Shaping a minibinder for an Acinetobacter IraD/Gp25-like protein

How does a small helical protein grip a surface where greasy side chains lie among charges and exposed backbone? Covering nonpolar groups generally pays, but every polar group taken out of water needs a new partner. That was the problem posed by our target, an IraD/Gp25-like domain-containing protein from Acinetobacter.

The target sequence was: MMSCSTGQLLQDEIDSIQQSLTDILSTPLNLRIMRRNYGSRLADLIDQPVNDALIVQLYSAIYTPILRWENRISIEKIAVSNISSGGLMIDLEAVHLLSGQSLNLNIPLKMGAIA

The starting binder, which met it with two helices, had these 85 residues: NPEEEEEYERRLDEEIQELAKYIKSVARRRSGGSDSLENRILAKGGLYYQSYLDKAEEARSRLELPSLEEFKRDFKEDVKELVRQ

Computed backbone of the complex, before any changes:
């Protein structure tokens, strides 16, 4: 038994949220689907040319599934970088709803073949 | 007719690129310098972009395009509500 502080339990919660977001964003949507399925379209998008249309689609493709499947946070800001067919980097500024604590989450995603 | 289908695809590509540029422009102008608000407007715009594509796909066999001006108008109205929050 450890006299673990509240900080350790919150960090475990943050790690769980980080894993959940990674799973949501890296899981391709089901092919037979027009239904609300777990996952995101990101893998399909990052093979396309980087232009205004891609940027607009990326923000929607990140925001929507997080709102649907990860209810423990409220997103304040999304920044996307290093966009390529091999993946991208997502930086999220969020608020952990139960504690009110601000979170800065860094989510590297690898798409398709492993590096 | 292959020539008509090629012209339709060209026209569609022009419209979706214009819509995307419009969405980015609105997000930049209406965000008031707030990255959070700009991100939210961009995300909402992405849903409008996808809705336009879905409507265009429904009308493909008739070689028809949805009204770009109607989509721009509806998006702008939703943005007004976002900015008020």
């Amino acid at each position: 038994m450890m006299s673990c502080s509240t900080g350790q339990l919150l960090q475990d919660e943050i790690d769980s949220i980080q894993q959940s977001l990674t799973d949501i964003l890296s899981t391709p949507l089901n092919l037979r689907i027009m239904r609300r399925n777990y996952g995101s379209r990101l893998a399909d998008l990052i093979d396309q040319p980087v232009n205004d249309a891609l940027i607009v689609q990326l923000y929607s493709a990140i925001y929507t599934p997080i709102l649907r499947w990860e209810n423990r946070i409220s997103i304040e800001k999304i920044a996307v970088s290093n966009i390529s067919s091999g993946g991208l980097m997502i930086d999220l500024e969020a608020v952990h709803l139960l504690s009110g604590q601000s979170l800065n989450l860094n989510i590297p995603l690898k798409m398709g073949a492993i590096a | 007719n292959p020539e008509e289908e090629e012209e339709y695809e060209r026209r569609l590509d022009e419209e979706i690129q214009e819509l995307a540029k419009y969405i980015k422009s609105v997000a930049r102008r209406r965000s008031g310098g707030s990255d959070s608000l700009e991100n939210r407007i961009l995300a909402k715009g992405g849903l409008y972009y996808q809705s336009y594509l879905d409507k265009a796909e429904e009308a493909r066999s008739r070689l028809e395009l949805p009204s770009l001006e109607e989509f721009k108008r509806d998006f702008k109205e939703d943005v007004k509500e976002l900015v008020r929050q």

All structures and binding effects here came from model predictions, and experiments might show otherwise. A script chose the replacements, making each mutant from the best design so far, the working design.

The first mutant changed binder Asn39 to Thr, in helix 2. The asparagine lay against target Tyr59 and Ile78 and hydrogen-bonded to the Ile78 backbone. Predicted affinity rose, and Thr39 was kept. Threonine preserved those contacts and added target Tyr63 and Lys77, while binder Ser36 engaged target Glu76 more fully, including a bond between their backbones. Its pairing of hydroxyl and methyl probably suited a spot both polar and greasy.

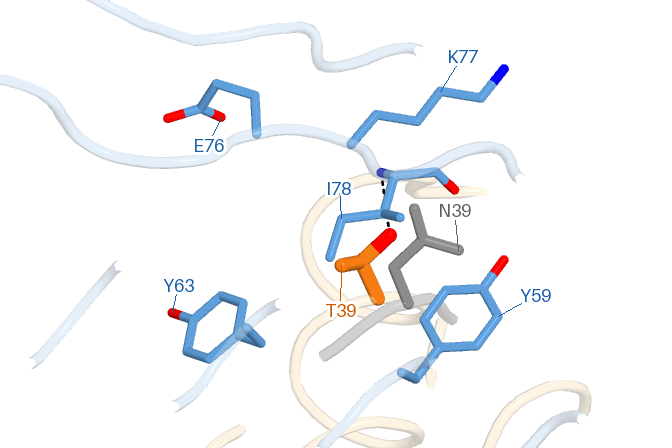
Binder Asn39 to Thr, with the old side chain gray, the new one orange, and target Tyr59, Tyr63, Glu76, Lys77 and Ile78 blue. Each close-up shows one of several predicted models, with close polar atoms joined by dashes; the discussion ignores those that don't recur across predictions.

Next came Ile23 to His in helix 1 and Ala43 to Gln in helix 2, replacing residues that rested on target Val56 and Tyr63, respectively. This was a far poorer predicted binder, with no reliable placement on the target. Larger or more polar groups may have disrupted close nonpolar contacts, though either replacement could have been responsible.

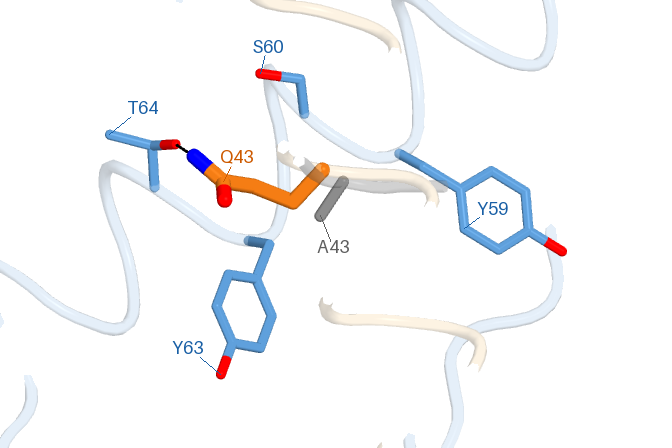
Binder Ala43 to Gln, with target Tyr59, Ser60, Tyr63 and Thr64.

Lys21 to Arg altered a helix 1 residue that only grazed target Asp52. Predicted affinity was essentially unchanged, so lysine stayed. Arginine made equally little contact, suggesting that the shape of this positive group mattered little.

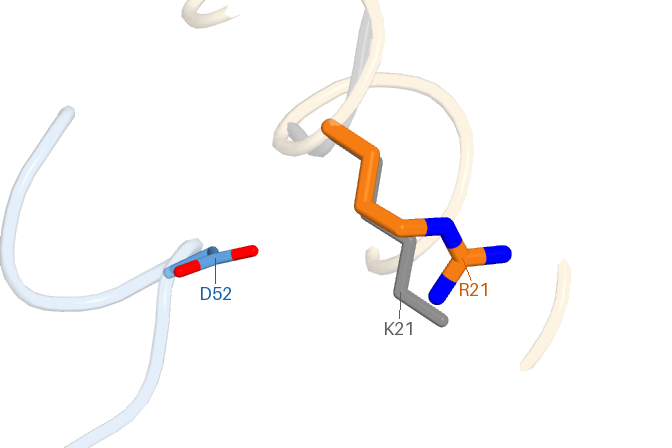
Binder Lys21 to Arg, with target Asp52.

In helix 2, Thr39 to Trp was paired with Leu47 to Ala. Threonine sat among target Tyr59, Tyr63, Lys77 and Ile78, while leucine brushed Ser60 and Thr64. Predicted affinity fell sharply, and both replacements were dropped. Tryptophan also reached target Ile75 and Glu76, bonding to the backbone of Glu76 instead of Ile78, but binder Ser36 lost its hold on Glu76. Alanine just skimmed target Ser60. The bulky ring may have displaced a useful neighbour, although its effect was not isolated.

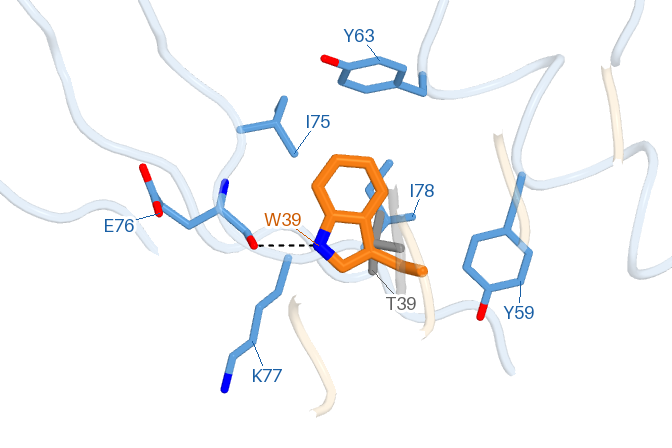
Binder Thr39 to Trp, with target Tyr59, Tyr63 and Ile75 through Ile78.

Another mutant combined Ile16 to Val in helix 1 with Ser36 to Arg in helix 2. Isoleucine had no lasting target contact, and serine hydrogen-bonded to target Glu76. The pair made a better predicted binder and became the working design. Arginine kept the backbone-to-backbone bond and formed a salt bridge with Glu76. Binder Arg40 gained hydrogen bonds to target Tyr63, Ser74 and the Ile75 backbone, while Thr39 lost touch with target Lys77. Since valine also stayed off the target, charge pairing seemed the likelier explanation, though an effect within the binder remained possible.

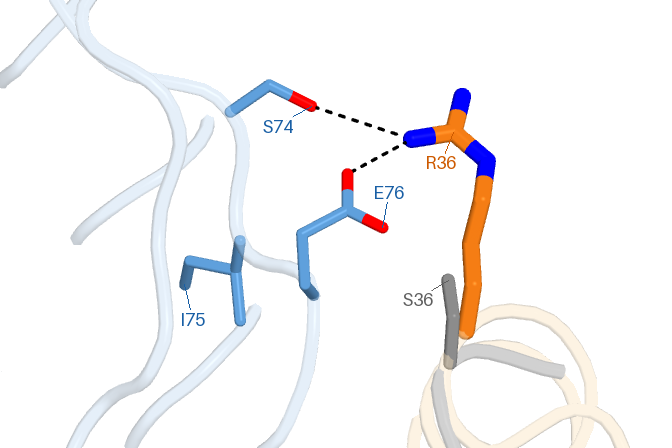
Binder Ser36 to Arg, with target Ser74, Ile75 and Glu76.

Back in helix 1, Ala20 to Arg replaced a methyl group lying against target Asp52 and Ala53. Predicted affinity fell steeply, and alanine stayed. No dependable bound arrangement emerged. Despite the nearby negative charge, there was probably too little room for arginine.

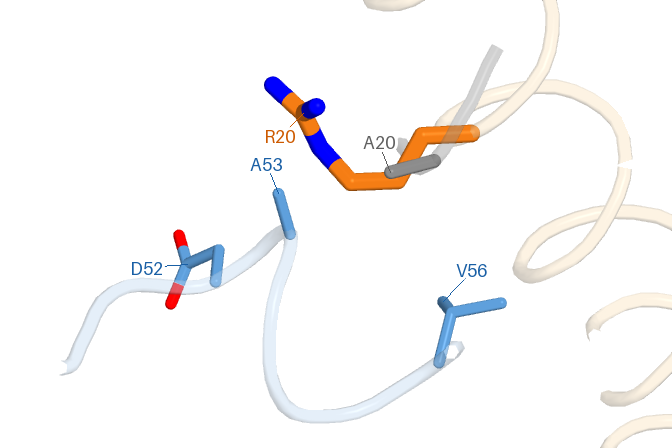
Binder Ala20 to Arg, with target Asp52, Ala53 and Val56.

Tyr49 to Leu and Gln50 to Asp changed neighbours in helix 2. Tyrosine covered target Ala53, Val56 and Gln57, and glutamine hydrogen-bonded to target Arg41. Predicted affinity rose, so both were carried forward. Leucine covered the same patch, while aspartate formed a salt bridge with Arg41 and a hydrogen bond to Gln57. Binder Gln17 now met target Asn51 and the Ala53 backbone, and binder Lys24 reached Val56, though binder Arg40 lost its bond to Ile75. The new charge pair and a closer seating of helix 1 may both have helped.

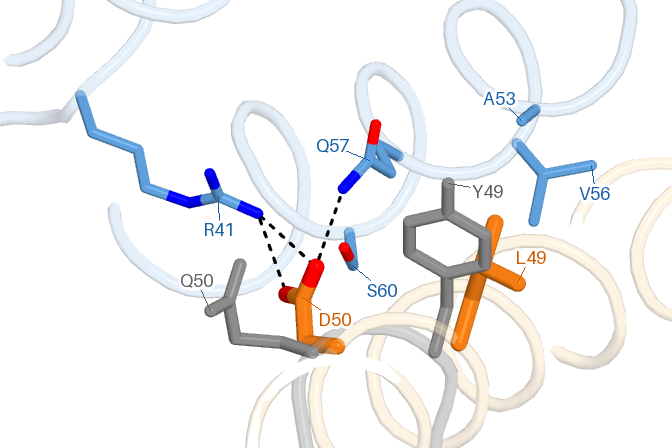
Binder Tyr49 to Leu and Gln50 to Asp, with target Arg41, Ala53, Val56, Gln57 and Ser60.

Lys24 to Met replaced a helix 1 residue that touched target Val56 and formed a salt bridge with Asp52. Predicted affinity held about level, and lysine was retained. Methionine lay against target Asp52, Ile55 and Val56. Elsewhere, binder Arg40 regained its Ile75 bond and binder Lys21 slipped off Asp52. Added nonpolar contact may have offset the lost salt bridge.

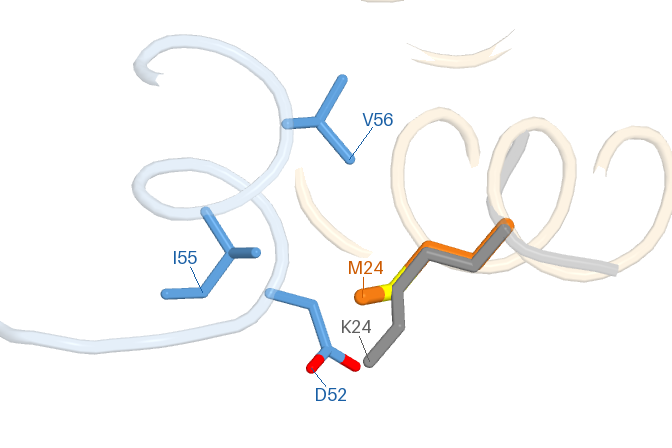
Binder Lys24 to Met, with target Asp52, Ile55 and Val56.

Then came Ala20 to Tyr with Ile23 to Tyr. Alanine faced target Asp52 and Ala53, and isoleucine faced Val56. The result, a much poorer predicted binder, was discarded. Its position on the target was uncertain. Crowding would fit both this and the earlier arginine at position 20, but neither ring could be blamed alone.

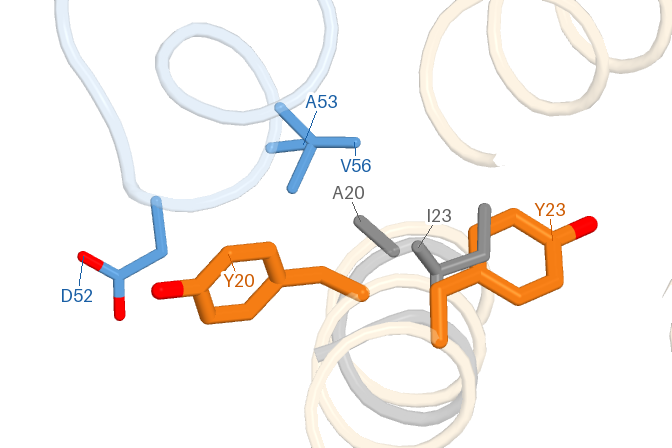
Binder Ala20 to Tyr and Ile23 to Tyr, with target Asp52, Ala53 and Val56.

Lys21 to Arg returned alongside Leu42 to Met in helix 2. Lysine by now rested on target Asp52, and leucine on Tyr59. Predicted affinity scarcely moved, and neither was adopted. Arginine only brushed Asp52, while methionine spanned target Tyr59 and Val56. Each replacement preserved its position's chemical character, which perhaps explained the tolerance.

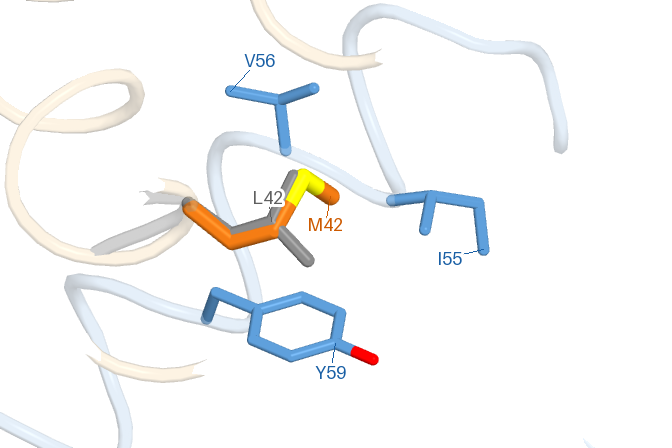
Binder Leu42 to Met, with target Ile55, Val56 and Tyr59.

Arg36 to Asn and Thr39 to Asp both faced the target's strand, where arginine paired with Glu76 and threonine now touched Lys77 and Ile78. Predicted affinity fell, and the working design stood. Asparagine kept the backbone bond to Glu76 and added one to Ile75, while aspartate met target Tyr59 and bonded to the Ile78 backbone. However, the salt bridge vanished, as did binder Arg40's bond to Tyr63 and binder Leu47's contact with Ser60. The new hydrogen bonds apparently could not repay those losses, or the cost of partly burying a carboxylate.

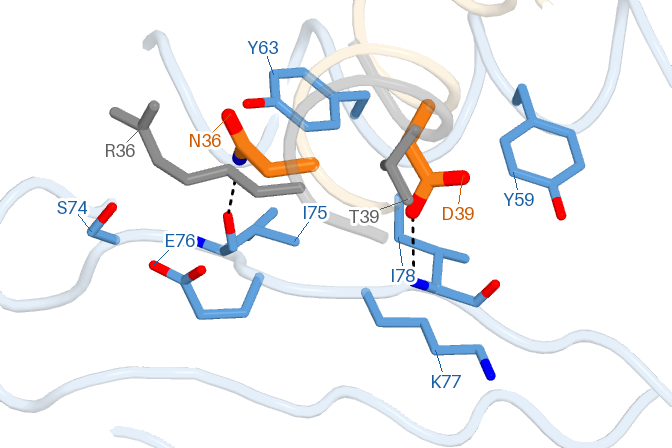
Binder Arg36 to Asn and Thr39 to Asp, with target Tyr59, Tyr63 and Ser74 through Ile78.

Arg36 to Leu and Asp50 to Leu exchanged the partners of target Glu76 and Arg41, respectively. This poorer predicted binder was set aside. Leu36 kept only the backbone bond, and Leu50 leaned on Arg41 without bonding to Gln57. Binder Thr39 also left target Lys77, and Arg40 lost its bond to target Tyr63. Nonpolar groups were probably weak substitutes for the salt bridges.

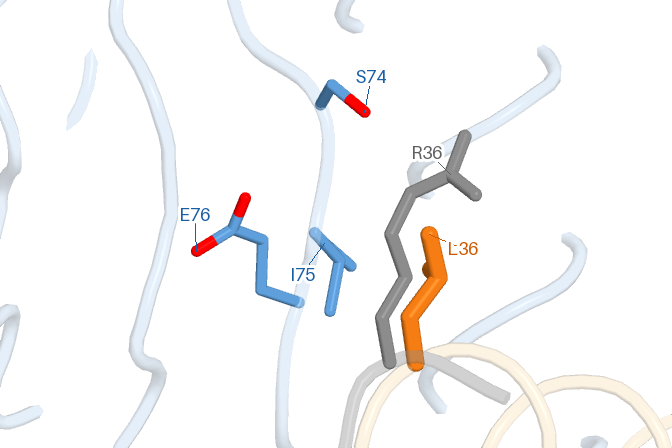
Binder Arg36 to Leu, with target Ser74, Ile75 and Glu76.

Lys24 to Arg was tried with Leu49 to Val. Lysine contacted target Asp52 and Val56, and leucine covered Ala53, Val56 and Gln57. The mutant was a comparable predicted binder and was not kept. Arginine preserved the salt bridge and reached target Ile55, valine retained only Gln57, and binder Gln17 gained a bond to the Asp52 backbone. Gains and losses may have cancelled.

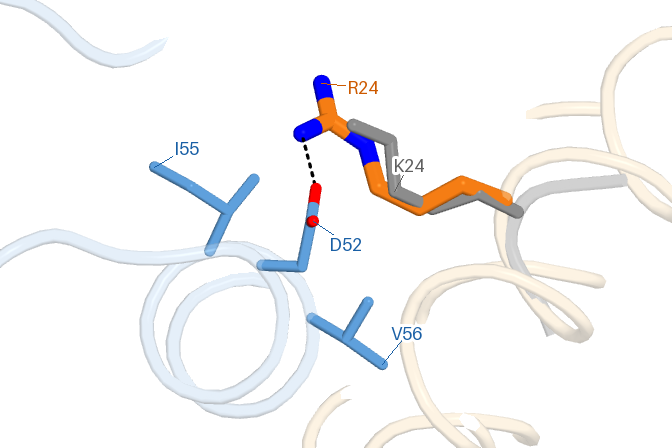
Binder Lys24 to Arg, with target Asp52, Ile55 and Val56.

Arg36 to Leu appeared again, now with Arg40 to Ile. The first arginine paired with target Glu76, while the second lay along target Tyr63 and hydrogen-bonded to it and Ser74. Predicted affinity fell, so both arginines stayed. Leucine still touched Glu76 and kept the backbone bond, but isoleucine hardly reached Tyr63. This polar patch seemed to favor long side chains able to donate hydrogen bonds.

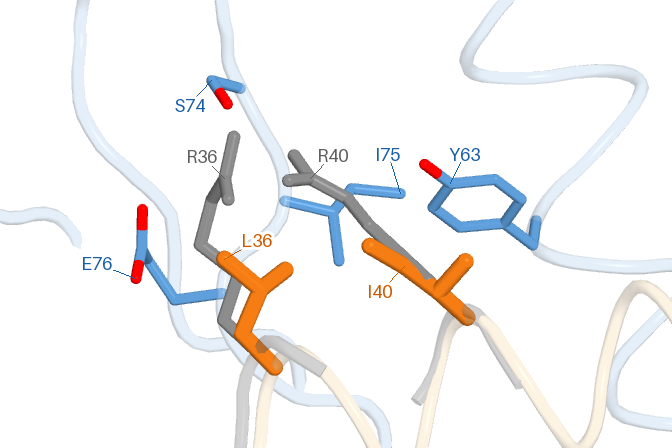
Binder Arg36 to Leu and Arg40 to Ile, with target Tyr63, Ser74, Ile75 and Glu76.

Further along helix 2, Gly45 to Val accompanied Asp50 to Gln. Glycine skimmed target Val56, and aspartate engaged Arg41 and Gln57. A large fall in predicted affinity ruled the pair out. Valine found no steady contact, and glutamine made only a hydrogen bond to Arg41. Binder Arg40 and Leu47 came away from target Tyr63 and Ser60. Because earlier working designs had accommodated Gln50, valine may have disturbed the helix's seating, compounding the lost salt bridge.

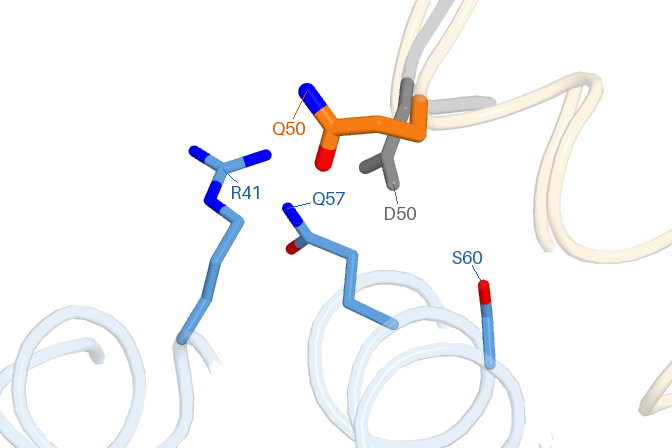
Binder Asp50 to Gln, with target Arg41, Gln57 and Ser60.

Asp35 to Ser and Leu47 to Asp followed, both in helix 2. Asp35 formed a salt bridge with target Lys77 but sat near the like-charged Glu93, and leucine touched target Ser60. Predicted affinity stayed much the same, as did the choice of working design. Serine still touched Lys77, and Asp47 hydrogen-bonded to Ser60. Binder Thr39 shifted from Lys77 to Tyr63, which lost its bond to binder Arg40. Removing an attraction together with a repulsion may have been an even trade.

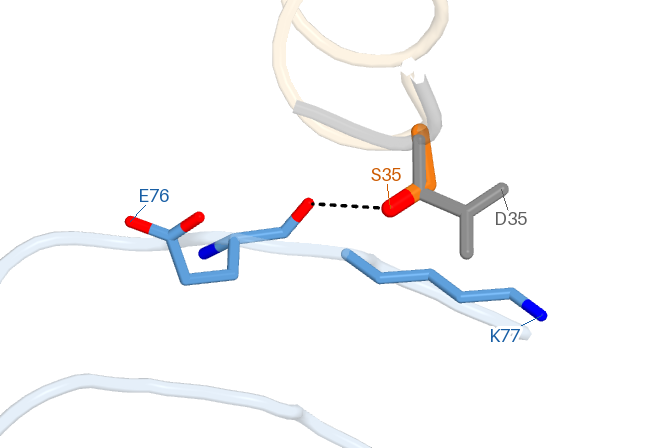
Binder Asp35 to Ser, with target Glu76 and Lys77.

Ile23 to Val shortened a side chain resting on target Val56. There was no clear change in predicted affinity, and isoleucine remained. Valine kept the contact, so a smaller branched hydrocarbon apparently sufficed.

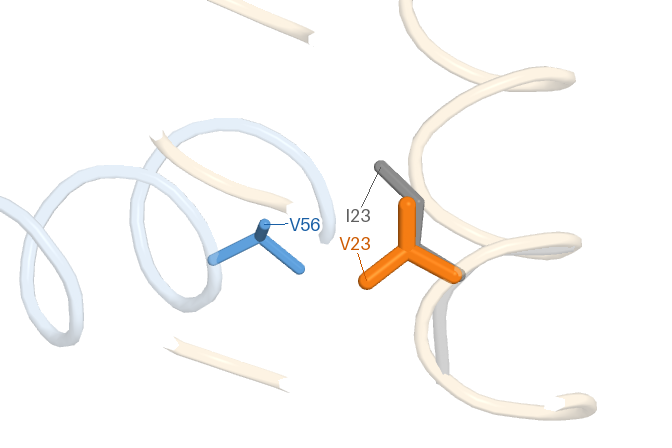
Binder Ile23 to Val, with target Val56.

Leu42 to Met was also tested alone, where leucine met target Tyr59. It gave a similar predicted binder and was not adopted. Methionine again added target Val56, and the contacts did not explain why that brought no benefit.

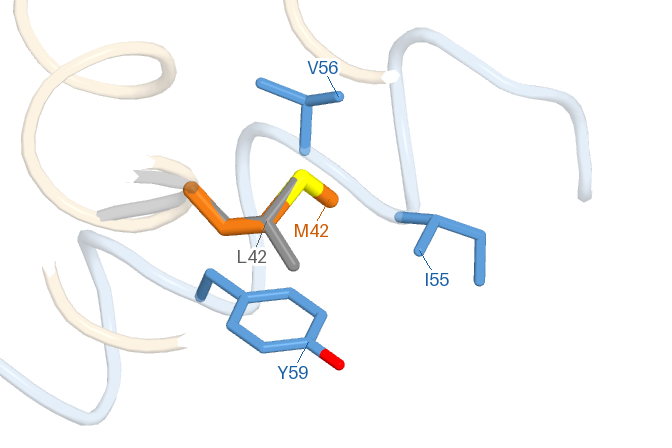
Binder Leu42 to Met, with target Ile55, Val56 and Tyr59.

The best design overall carried Ile16 to Val, Ser36 to Arg, Asn39 to Thr, Tyr49 to Leu and Gln50 to Asp. It was a far better predicted binder than the start, with a confidently modelled interface.

Its sequence was: NPEEEEEYERRLDEEVQELAKYIKSVARRRSGGSDRLETRILAKGGLYLDSYLDKAEEARSRLELPSLEEFKRDFKEDVKELVRQ

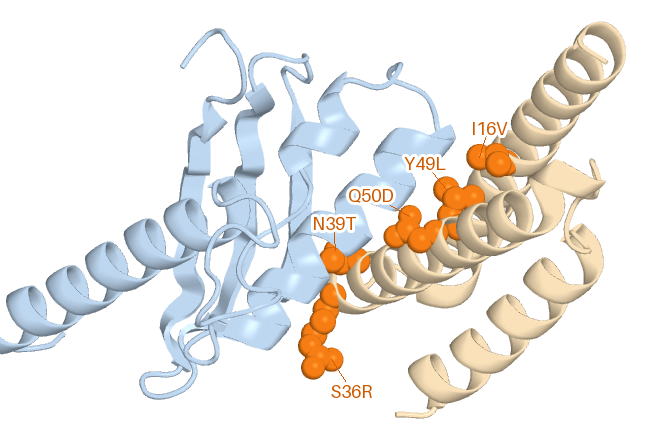
The whole final complex, with the target pale blue, the binder pale orange, and side chains that differ from the start as orange spheres.

So what did this target want? The predictions favored a compact nonpolar centre: binder Ala20 against target Asp52 and Ala53, isoleucine or valine at 23 against Val56, leucine or methionine at 42 against Tyr59, Ala43 against Tyr63, and a modest aliphatic residue at 49. Around it they favored threonine at 39 beside the target's strand, Arg36 paired with target Glu76, Arg40 bonded to target Tyr63 and Ser74, and Asp50 paired with target Arg41. Binder positions 21, 24, 35 and 47 were more forgiving.

The predictions argued most directly against bulk at position 20. With less certainty, since those replacements came in pairs, they also disfavored rings at 23, tryptophan or aspartate at 39, larger residues in place of Ala43 or Gly45, and removal of the charges at 36, 40 and 50.